The target is a DUF1798 domain-containing protein: MDNQTLLEHTQNLRIWIEEAYKQYQKRKAEEEYPSYDFYTDIQPAVVTFDQKMEEWLTAAISFIEQAKPRYLHQEQLEAVKENGKEVVLQSYFGKQHAPRVKNLVESVVYTLNLLIEEIKKRS

The starting binder is a nanobody, numbered sequentially along its chain: EVKLVESGGGLVQPGGSLRLSCAASGGISDFFNIGWYRQTPGKQRDLVADIFPFGFTNYGDSVKGRFTISRDNTKNTVYLQMNSLKPEDTAVYYCARGSADATTLGEESYGYWGQGTQVTVSS

Here is the predicted structure of the unmutated complex.
Amino acid sequence: MDNQTLLEHTQNLRIWIEEAYKQYQKRKAEEEYPSYDFYTDIQPAVVTFDQKMEEWLTAAISFIEQAKPRYLHQEQLEAVKENGKEVVLQSYFGKQHAPRVKNLVESVVYTLNLLIEEIKKRS
Amino acid sequence: EVKLVESGGGLVQPGGSLRLSCAASGGISDFFNIGWYRQTPGKQRDLVADIFPFGFTNYGDSVKGRFTISRDNTKNTVYLQMNSLKPEDTAVYYCARGSADATTLGEESYGYWGQGTQVTVSS
């Protein structure tokens, strides 16, 4: 994956996480909880998220191995996948406390912004 | 280069159905949000529906329950199925793809727009 493609995917992932957070907020605010089926709704979304995040993560790790940025490490990129997964789950369940979900979103966006800046520096 | 081409518009009677298609010359990746907007002369462009990577969808209030947005990744195409059409649905319908560098959600996040396809609902 070239650096321009990684930049676009990283920027889109930021948009995806913000949209998932918006969906969480809508669900948290609803008077009734809509019922989701695990096998037709939740599991396919999680599988899709895991697949796309693995593609992104592989490319992002490869980028930092070459670029060797001082303040962005593999551990932070892996945390984007793990914390992003929780945000996606909460967009369906809406049960986690709002400050926790907000903190996950802020953490993910912070790391994505660091990666975006490192890629732009080498453009 | 990203070029979006809408198809499937036309003249239809009230209560009828149409299926709009949106194809991109560079492909429509699962990494981008894709939306349908519509505009009548002298009015602002309104969101009809959009779809995000993890299957998140949004619909305008006036089309909920009648319209369905879907994505076919094997054909790089996004569809808008429009059922129970009303005269108020008469408009030019635009397909749009998200900009990777968008910093906000909503219409401003869409950086690539098709030429539009006319839908006319008339008895």
């Amino acid at each position: 994956m070239d650096n321009q493609t990684l930049l676009e995917h990283t920027q889109n992932l930021r948009i995806w996480i913000e949209e998932a957070y918006k969906q969480y907020q809508k669900r948290k605010a609803e008077e009734e909880y809509p019922s989701y089926d695990f096998y037709t709704d939740i599991q396919p979304a999680v599988v899709t998220f895991d697949q796309k995040m693995e593609e992104w993560l592989t490319a992002a790790i490869s980028f930092i191995e070459q670029a060797k940025p001082r303040y962005l490490h593999q551990e932070q990129l892996e945390a984007v996948k793990e914390n992003g997964k929780e945000v996606v789950l909460q967009s369906y369940f809406g049960k986690q406390h709002a400050p926790r979900v907000k903190n996950l979103v802020e953490s993910v966006v912070y790391t994505l912004n660091l990666l975006i800046e490192e890629i732009k520096k080498r453009s | 280069e990203v070029k979006l081409v809408e198809s499937g518009g036309g003249l239809v009677q009230p209560g009828g159905s149409l299926r709009l298609s949106c194809a991109a010359s560079g492909g429509i990746s699962d990494f981008f949000n894709i939306g349908w907007y519509r505009q009548t002369p002298g009015k602002q462009r309104d969101l009809v529906a959009d779809i995000f990577p993890f299957g998140f969808t949004n619909y305008g209030d006036s089309v909920k329950g009648r319209f369905t947005i879907s994505r076919d990744n094997t054909k790089n195409t996004v569809y808008l199925q429009m059922n129970s059409l009303k005269p108020e649905d008469t408009a030019v319908y635009y397909c749009a793809r998200g900009s990777a560098d968008a910093t906000t959600l909503g219409e401003e996040s869409y950086g690539y727009w098709g030429q539009g396809t006319q839908v006319t609902v008339s008895s």

All structures and binding outcomes here are computed predictions rather than measurements.

Problem: In the binder, P53 of CDR2 rests on target W16, and L105 of CDR3 on target E18. What follows from P to L at position 53 together with L to F at position 105?

Solution: The variant is predicted to bind worse, so the starting design remains the incumbent, the best so far. No reliable pose emerges, and neither edit can be blamed alone.

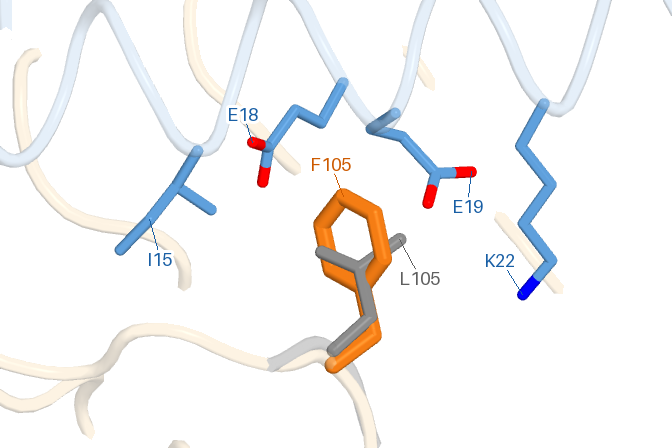
L to F at position 105, with the old side chain gray, the new one orange, and target I15, E18, E19 and K22 blue. Dashes in these pictures mark polar contacts in a single prediction; a bond that most other predictions lack is treated as absent in the text.

Problem: What about L to I at position 105 alone, reshaping the side chain that meets target E18?

Solution: Predicted binding is worse, and the binder's placement is uncertain. Isoleucine matches leucine in size but branches nearer the backbone, so shape may matter here.

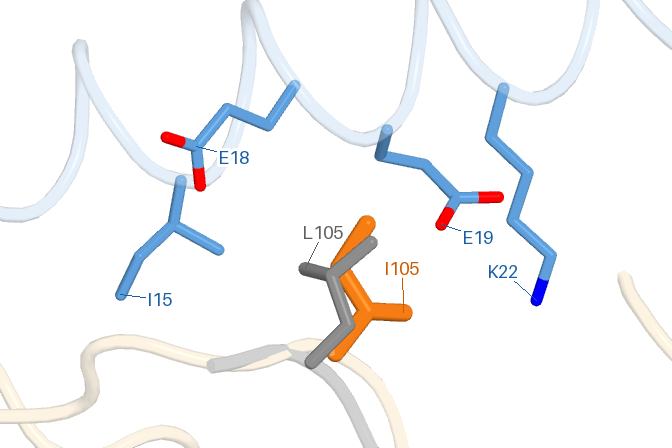
L to I at position 105, beside target I15, E18, E19 and K22.

Problem: Binder F52, in CDR2, lies against target I15 and E19. How does F to R at position 52 fare alongside L to Y at position 105, next to target E18?

Solution: This pair is predicted to bind worse than the incumbent. Arginine could in principle pair with target E19, but there is no dependable structure to show whether it does.

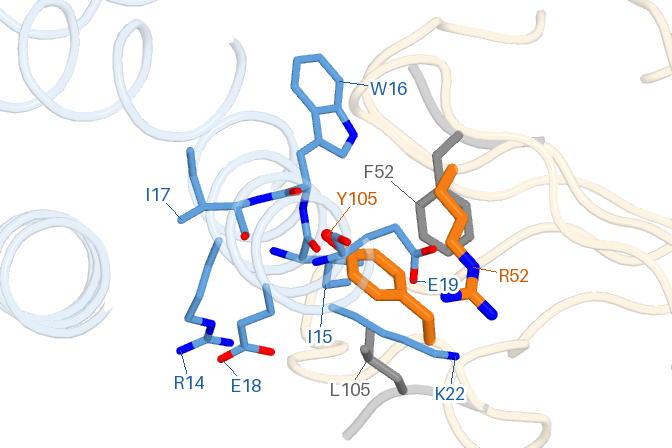
F to R at position 52 and L to Y at position 105, laid onto the incumbent's pose near target I15, E18 and E19.

Problem: Binder F56, also in CDR2, touches target E19, A20, Q23, S91 and Y92. What does F to R at position 56 do?

Solution: The prediction is worse binding, with no settled pose. A charged group may suit the partly nonpolar surface around target A20 poorly, despite the nearby glutamate.

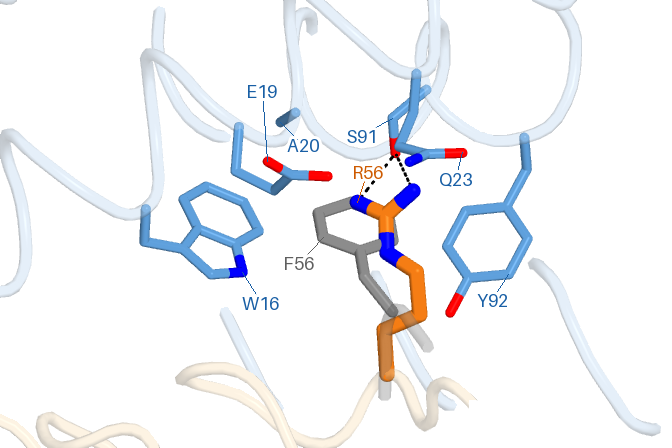
F to R at position 56, among target E19, A20, Q23, S91 and Y92.

Problem: Binder F32, in CDR1, sits against target N12. What if F to T at position 32 accompanies F to R at position 52, over target I15 and E19?

Solution: The variant is predicted to bind worse, and its contacts cannot be trusted. Both variants carrying R52 lose, which casts suspicion on it, though neither tests it alone.

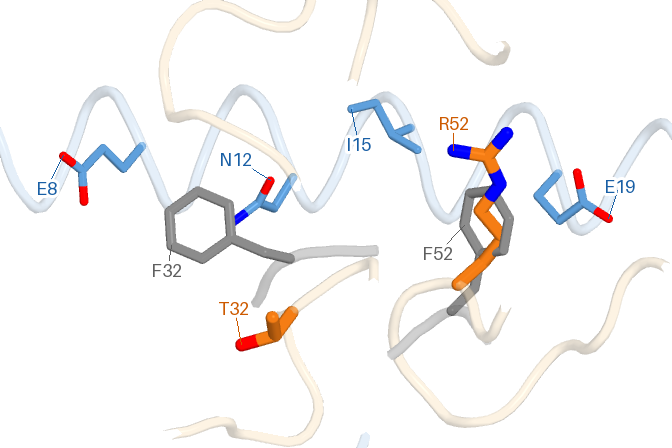
F to T at position 32 and F to R at position 52, with target E8, N12, I15 and E19.

Problem: How does F to M at position 56 compare, replacing the ring that meets target E19, A20, Q23, S91 and Y92?

Solution: It is predicted to bind far better and becomes the incumbent. M56 keeps target E19, A20 and Q23, leaves S91 and Y92, and reaches W16. Binder F31 and F54 both gain target L13, and F54 adds target M53, although binder F31 loses target W16 and binder N58 loses its hydrogen bond to target Q23. A flexible, uncharged chain plausibly lets the binder's rings settle more closely against the helices.

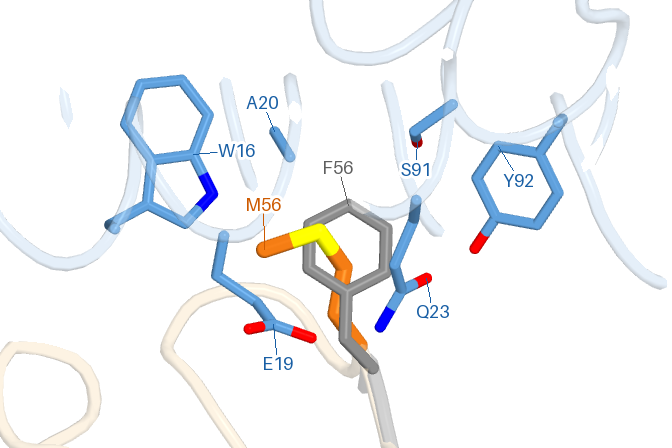
F to M at position 56, among target W16, E19, A20, Q23, S91 and Y92.

Problem: With M56 carried forward, binder F52 covers target I15 and E19, while binder D101 only grazes target Q11. What comes of F to L at position 52 plus D to E at position 101?

Solution: Far worse binding is predicted, without a credible pose. Losing the ring's broad face seems the likelier cause, but the edits are not separated.

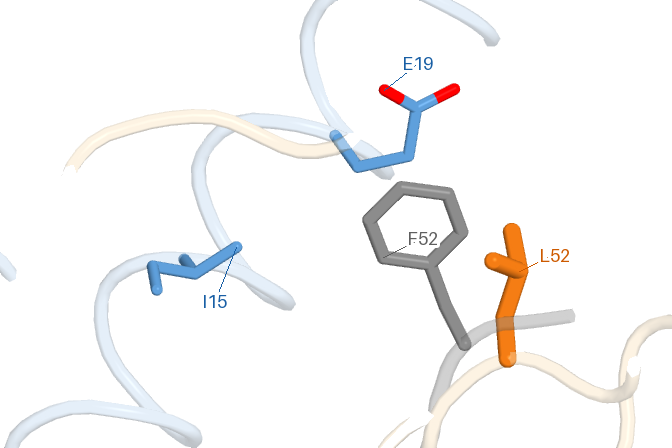
F to L at position 52, beside target I15 and E19.

Problem: Binder A100, in CDR3, contacts target E8 and Q11. What is the effect of A to E at position 100?

Solution: Predicted binding is about the same, and the incumbent stays. E100 touches target E8 but not Q11. Among other shifts, binder F31 regains target W16 while losing target L13 and a backbone hydrogen bond to N12, so gains and losses may cancel.

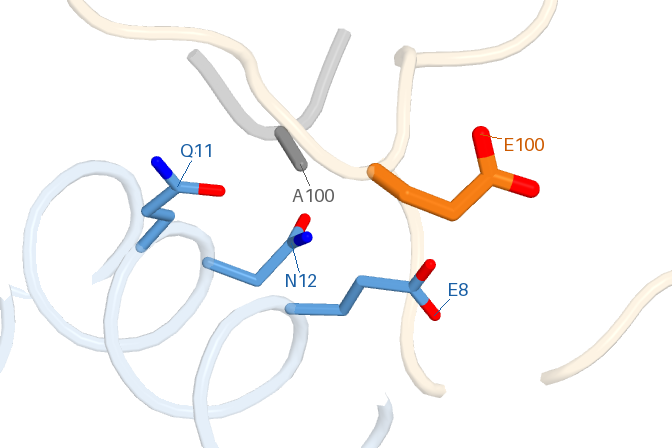
A to E at position 100, near target E8, Q11 and N12.

Problem: Binder A100 meets target E8 and Q11, and binder D101 brushes that same Q11. How do A to Q at position 100 and D to Y at position 101 fare together?

Solution: The variant is predicted to bind far worse and cannot be placed reliably. Two larger side chains may crowd the loop, or the aspartate may help hold its shape.

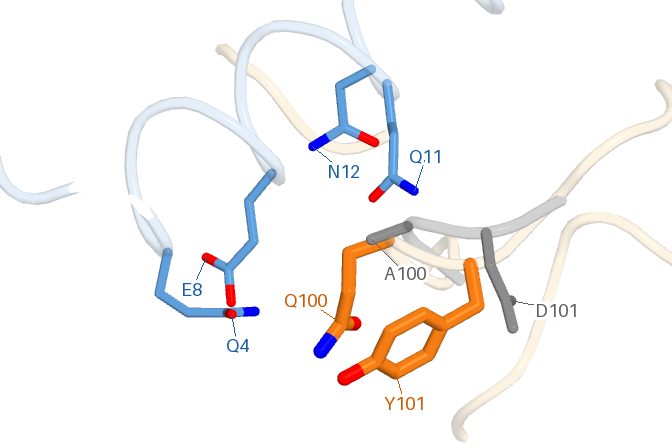
A to Q at position 100 and D to Y at position 101, with target Q4, E8, Q11 and N12.

Problem: Binder F32 now leans on target E8 and N12, and binder L105 on target E18 and E19. What happens with F to T at position 32 and L to A at position 105?

Solution: Binding is predicted to be better, and both edits enter the incumbent. T32 only skims target N12, as A105 does target I15 and E19. Elsewhere, binder R97 forms a salt bridge with target E8, binder N33 meets target N12, and binder A102 gains a backbone hydrogen bond to target R14, while some CDR3 packing is lost. Smaller side chains may let their neighbours approach, though neither edit earns the credit alone.

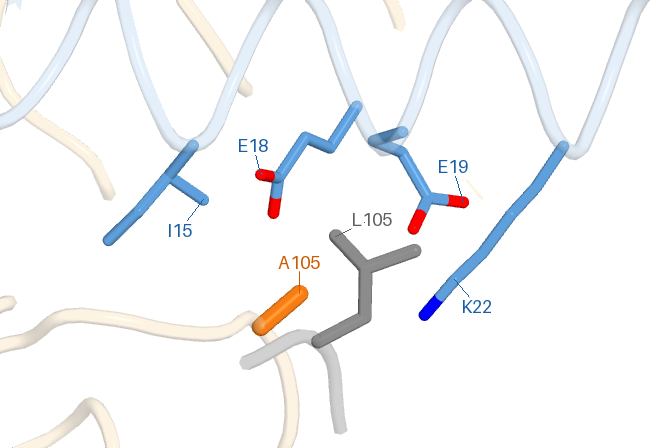
L to A at position 105, beside target I15, E18, E19 and K22.

Problem: Binder F54, in CDR2, sits among target L13, W16, F49, K52 and M53. What does F to T at position 54 bring?

Solution: It is predicted to bind far worse, and no trustworthy pose results. Small, polar threonine probably cannot fill this largely hydrophobic site between helices.

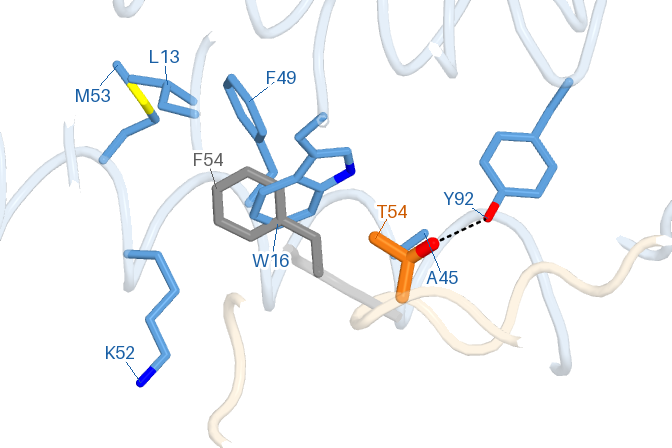
F to T at position 54, among target L13, W16, F49, K52 and M53.

Problem: Binder M56 lies along target W16, E19, A20 and Q23. How does M to Y at position 56 compare?

Solution: The prediction is far worse binding. Y56 hydrogen bonds to target S91 but leaves W16, the pose shifts, and binder F31 loses target H9, L13 and its backbone hydrogen bond to N12. As with phenylalanine, a rigid ring here seems to seat the binder less well, at a cost the new bond does not repay.

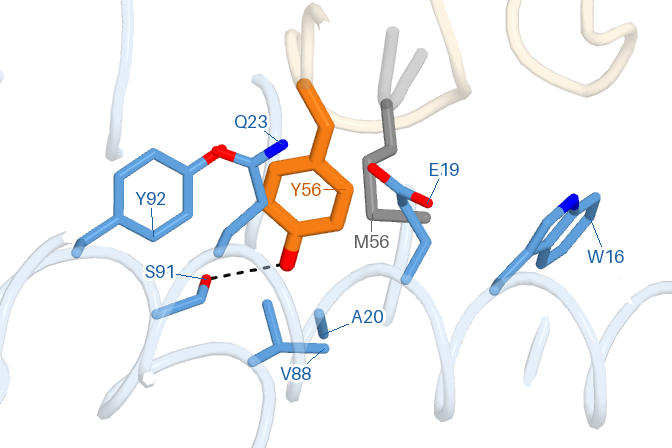
M to Y at position 56, with target W16, E19, A20, Q23 and S91.

Problem: Binder T32 makes only glancing contact with target N12. What follows from T to I at position 32?

Solution: This variant is predicted to bind better and takes over as incumbent. I32 still scarcely reaches target N12, so its own contacts do not explain the gain. The effect may be indirect: binder F54, A100 and A102 pick up target T48, E8 and I15 respectively, while other contacts lapse, including binder F52 with target I15.

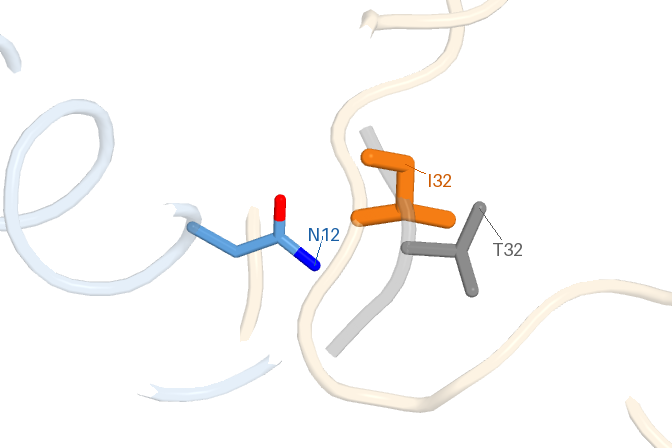
T to I at position 32, next to target N12.

Problem: In this incumbent, binder A100 rests on target E8. What does A to E at position 100 do now?

Solution: Here it is predicted to bind worse. E100 lies close to target E8, and the negative charges probably repel. The same edit is neutral in the earlier incumbent, so its cost seems to depend on how the surrounding loops sit.

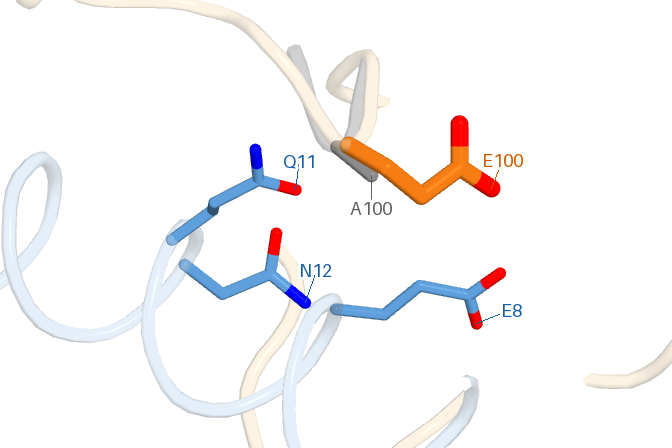
A to E at position 100, with target E8, Q11 and N12.

Problem: Binder F52 lies against target E19. What about F to E at position 52?

Solution: Far worse binding is predicted, with no convincing pose. The edit removes the ring and presumably sets one acid against another.

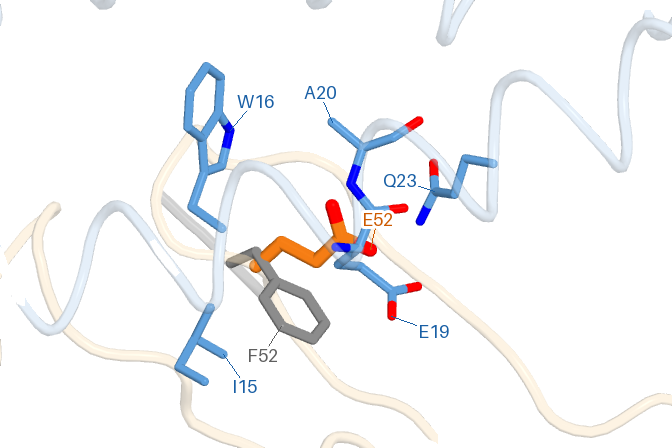
F to E at position 52, laid onto the incumbent's pose near target I15, W16, E19, A20 and Q23.

Problem: Binder F52 touches target E19, and binder M56 touches target E19, A20 and Q23. What results from F to L at position 52 with M to Y at position 56?

Solution: The pair is predicted to bind far worse, and its placement is unresolved. Y56 alone is costly in an earlier variant, so the share due to L52 is unknown.

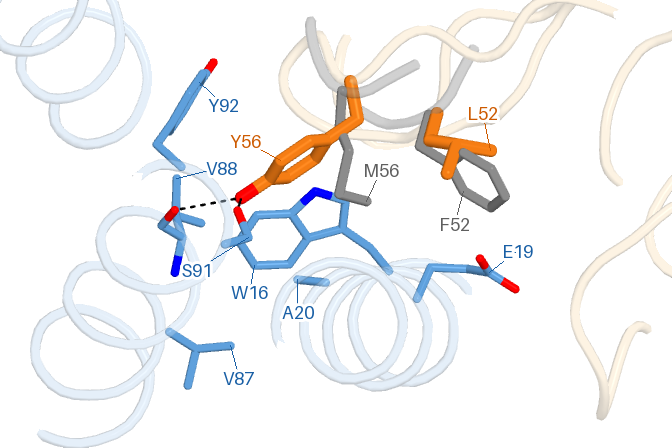
F to L at position 52 and M to Y at position 56, with target W16, E19, A20, S91 and Y92.

The best design overall carries F to I at position 32, F to M at position 56 and L to A at position 105. It has a confidently modelled interface and is predicted to bind far better than the start.

Its sequence is: EVKLVESGGGLVQPGGSLRLSCAASGGISDFINIGWYRQTPGKQRDLVADIFPFGMTNYGDSVKGRFTISRDNTKNTVYLQMNSLKPEDTAVYYCARGSADATTAGEESYGYWGQGTQVTVSS

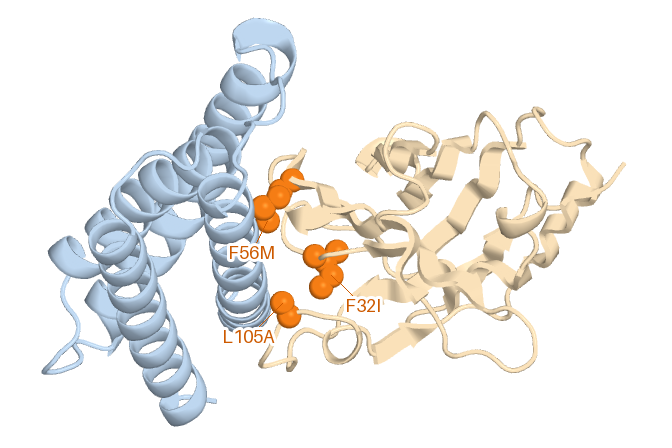
The final complex, with the target pale blue, the binder pale orange, and side chains that differ from the start as orange spheres.

What does this target want from a binder? The predictions favor hydrophobic packing against its helices, with binder F31 on target H9, L13, K52 and W56, and the ring of binder F54 among target L13, W16, T48, F49, K52 and M53. Binder P53 rests on target W16, and binder D30 forms a salt bridge with target K52, although no variant tests positions 30 or 31.

Around target E19, they favor phenylalanine at binder position 52 and flexible methionine at 56, the edit with the largest predicted gain. Isoleucine is preferred over threonine at 32, and small alanines suit 100 and 105, the latter tested only in combination. They disfavor a ring or arginine at 56, a small polar residue at 54, isoleucine at 105, and an acid at 52 or, in the final design, at 100, where it would face a target glutamate.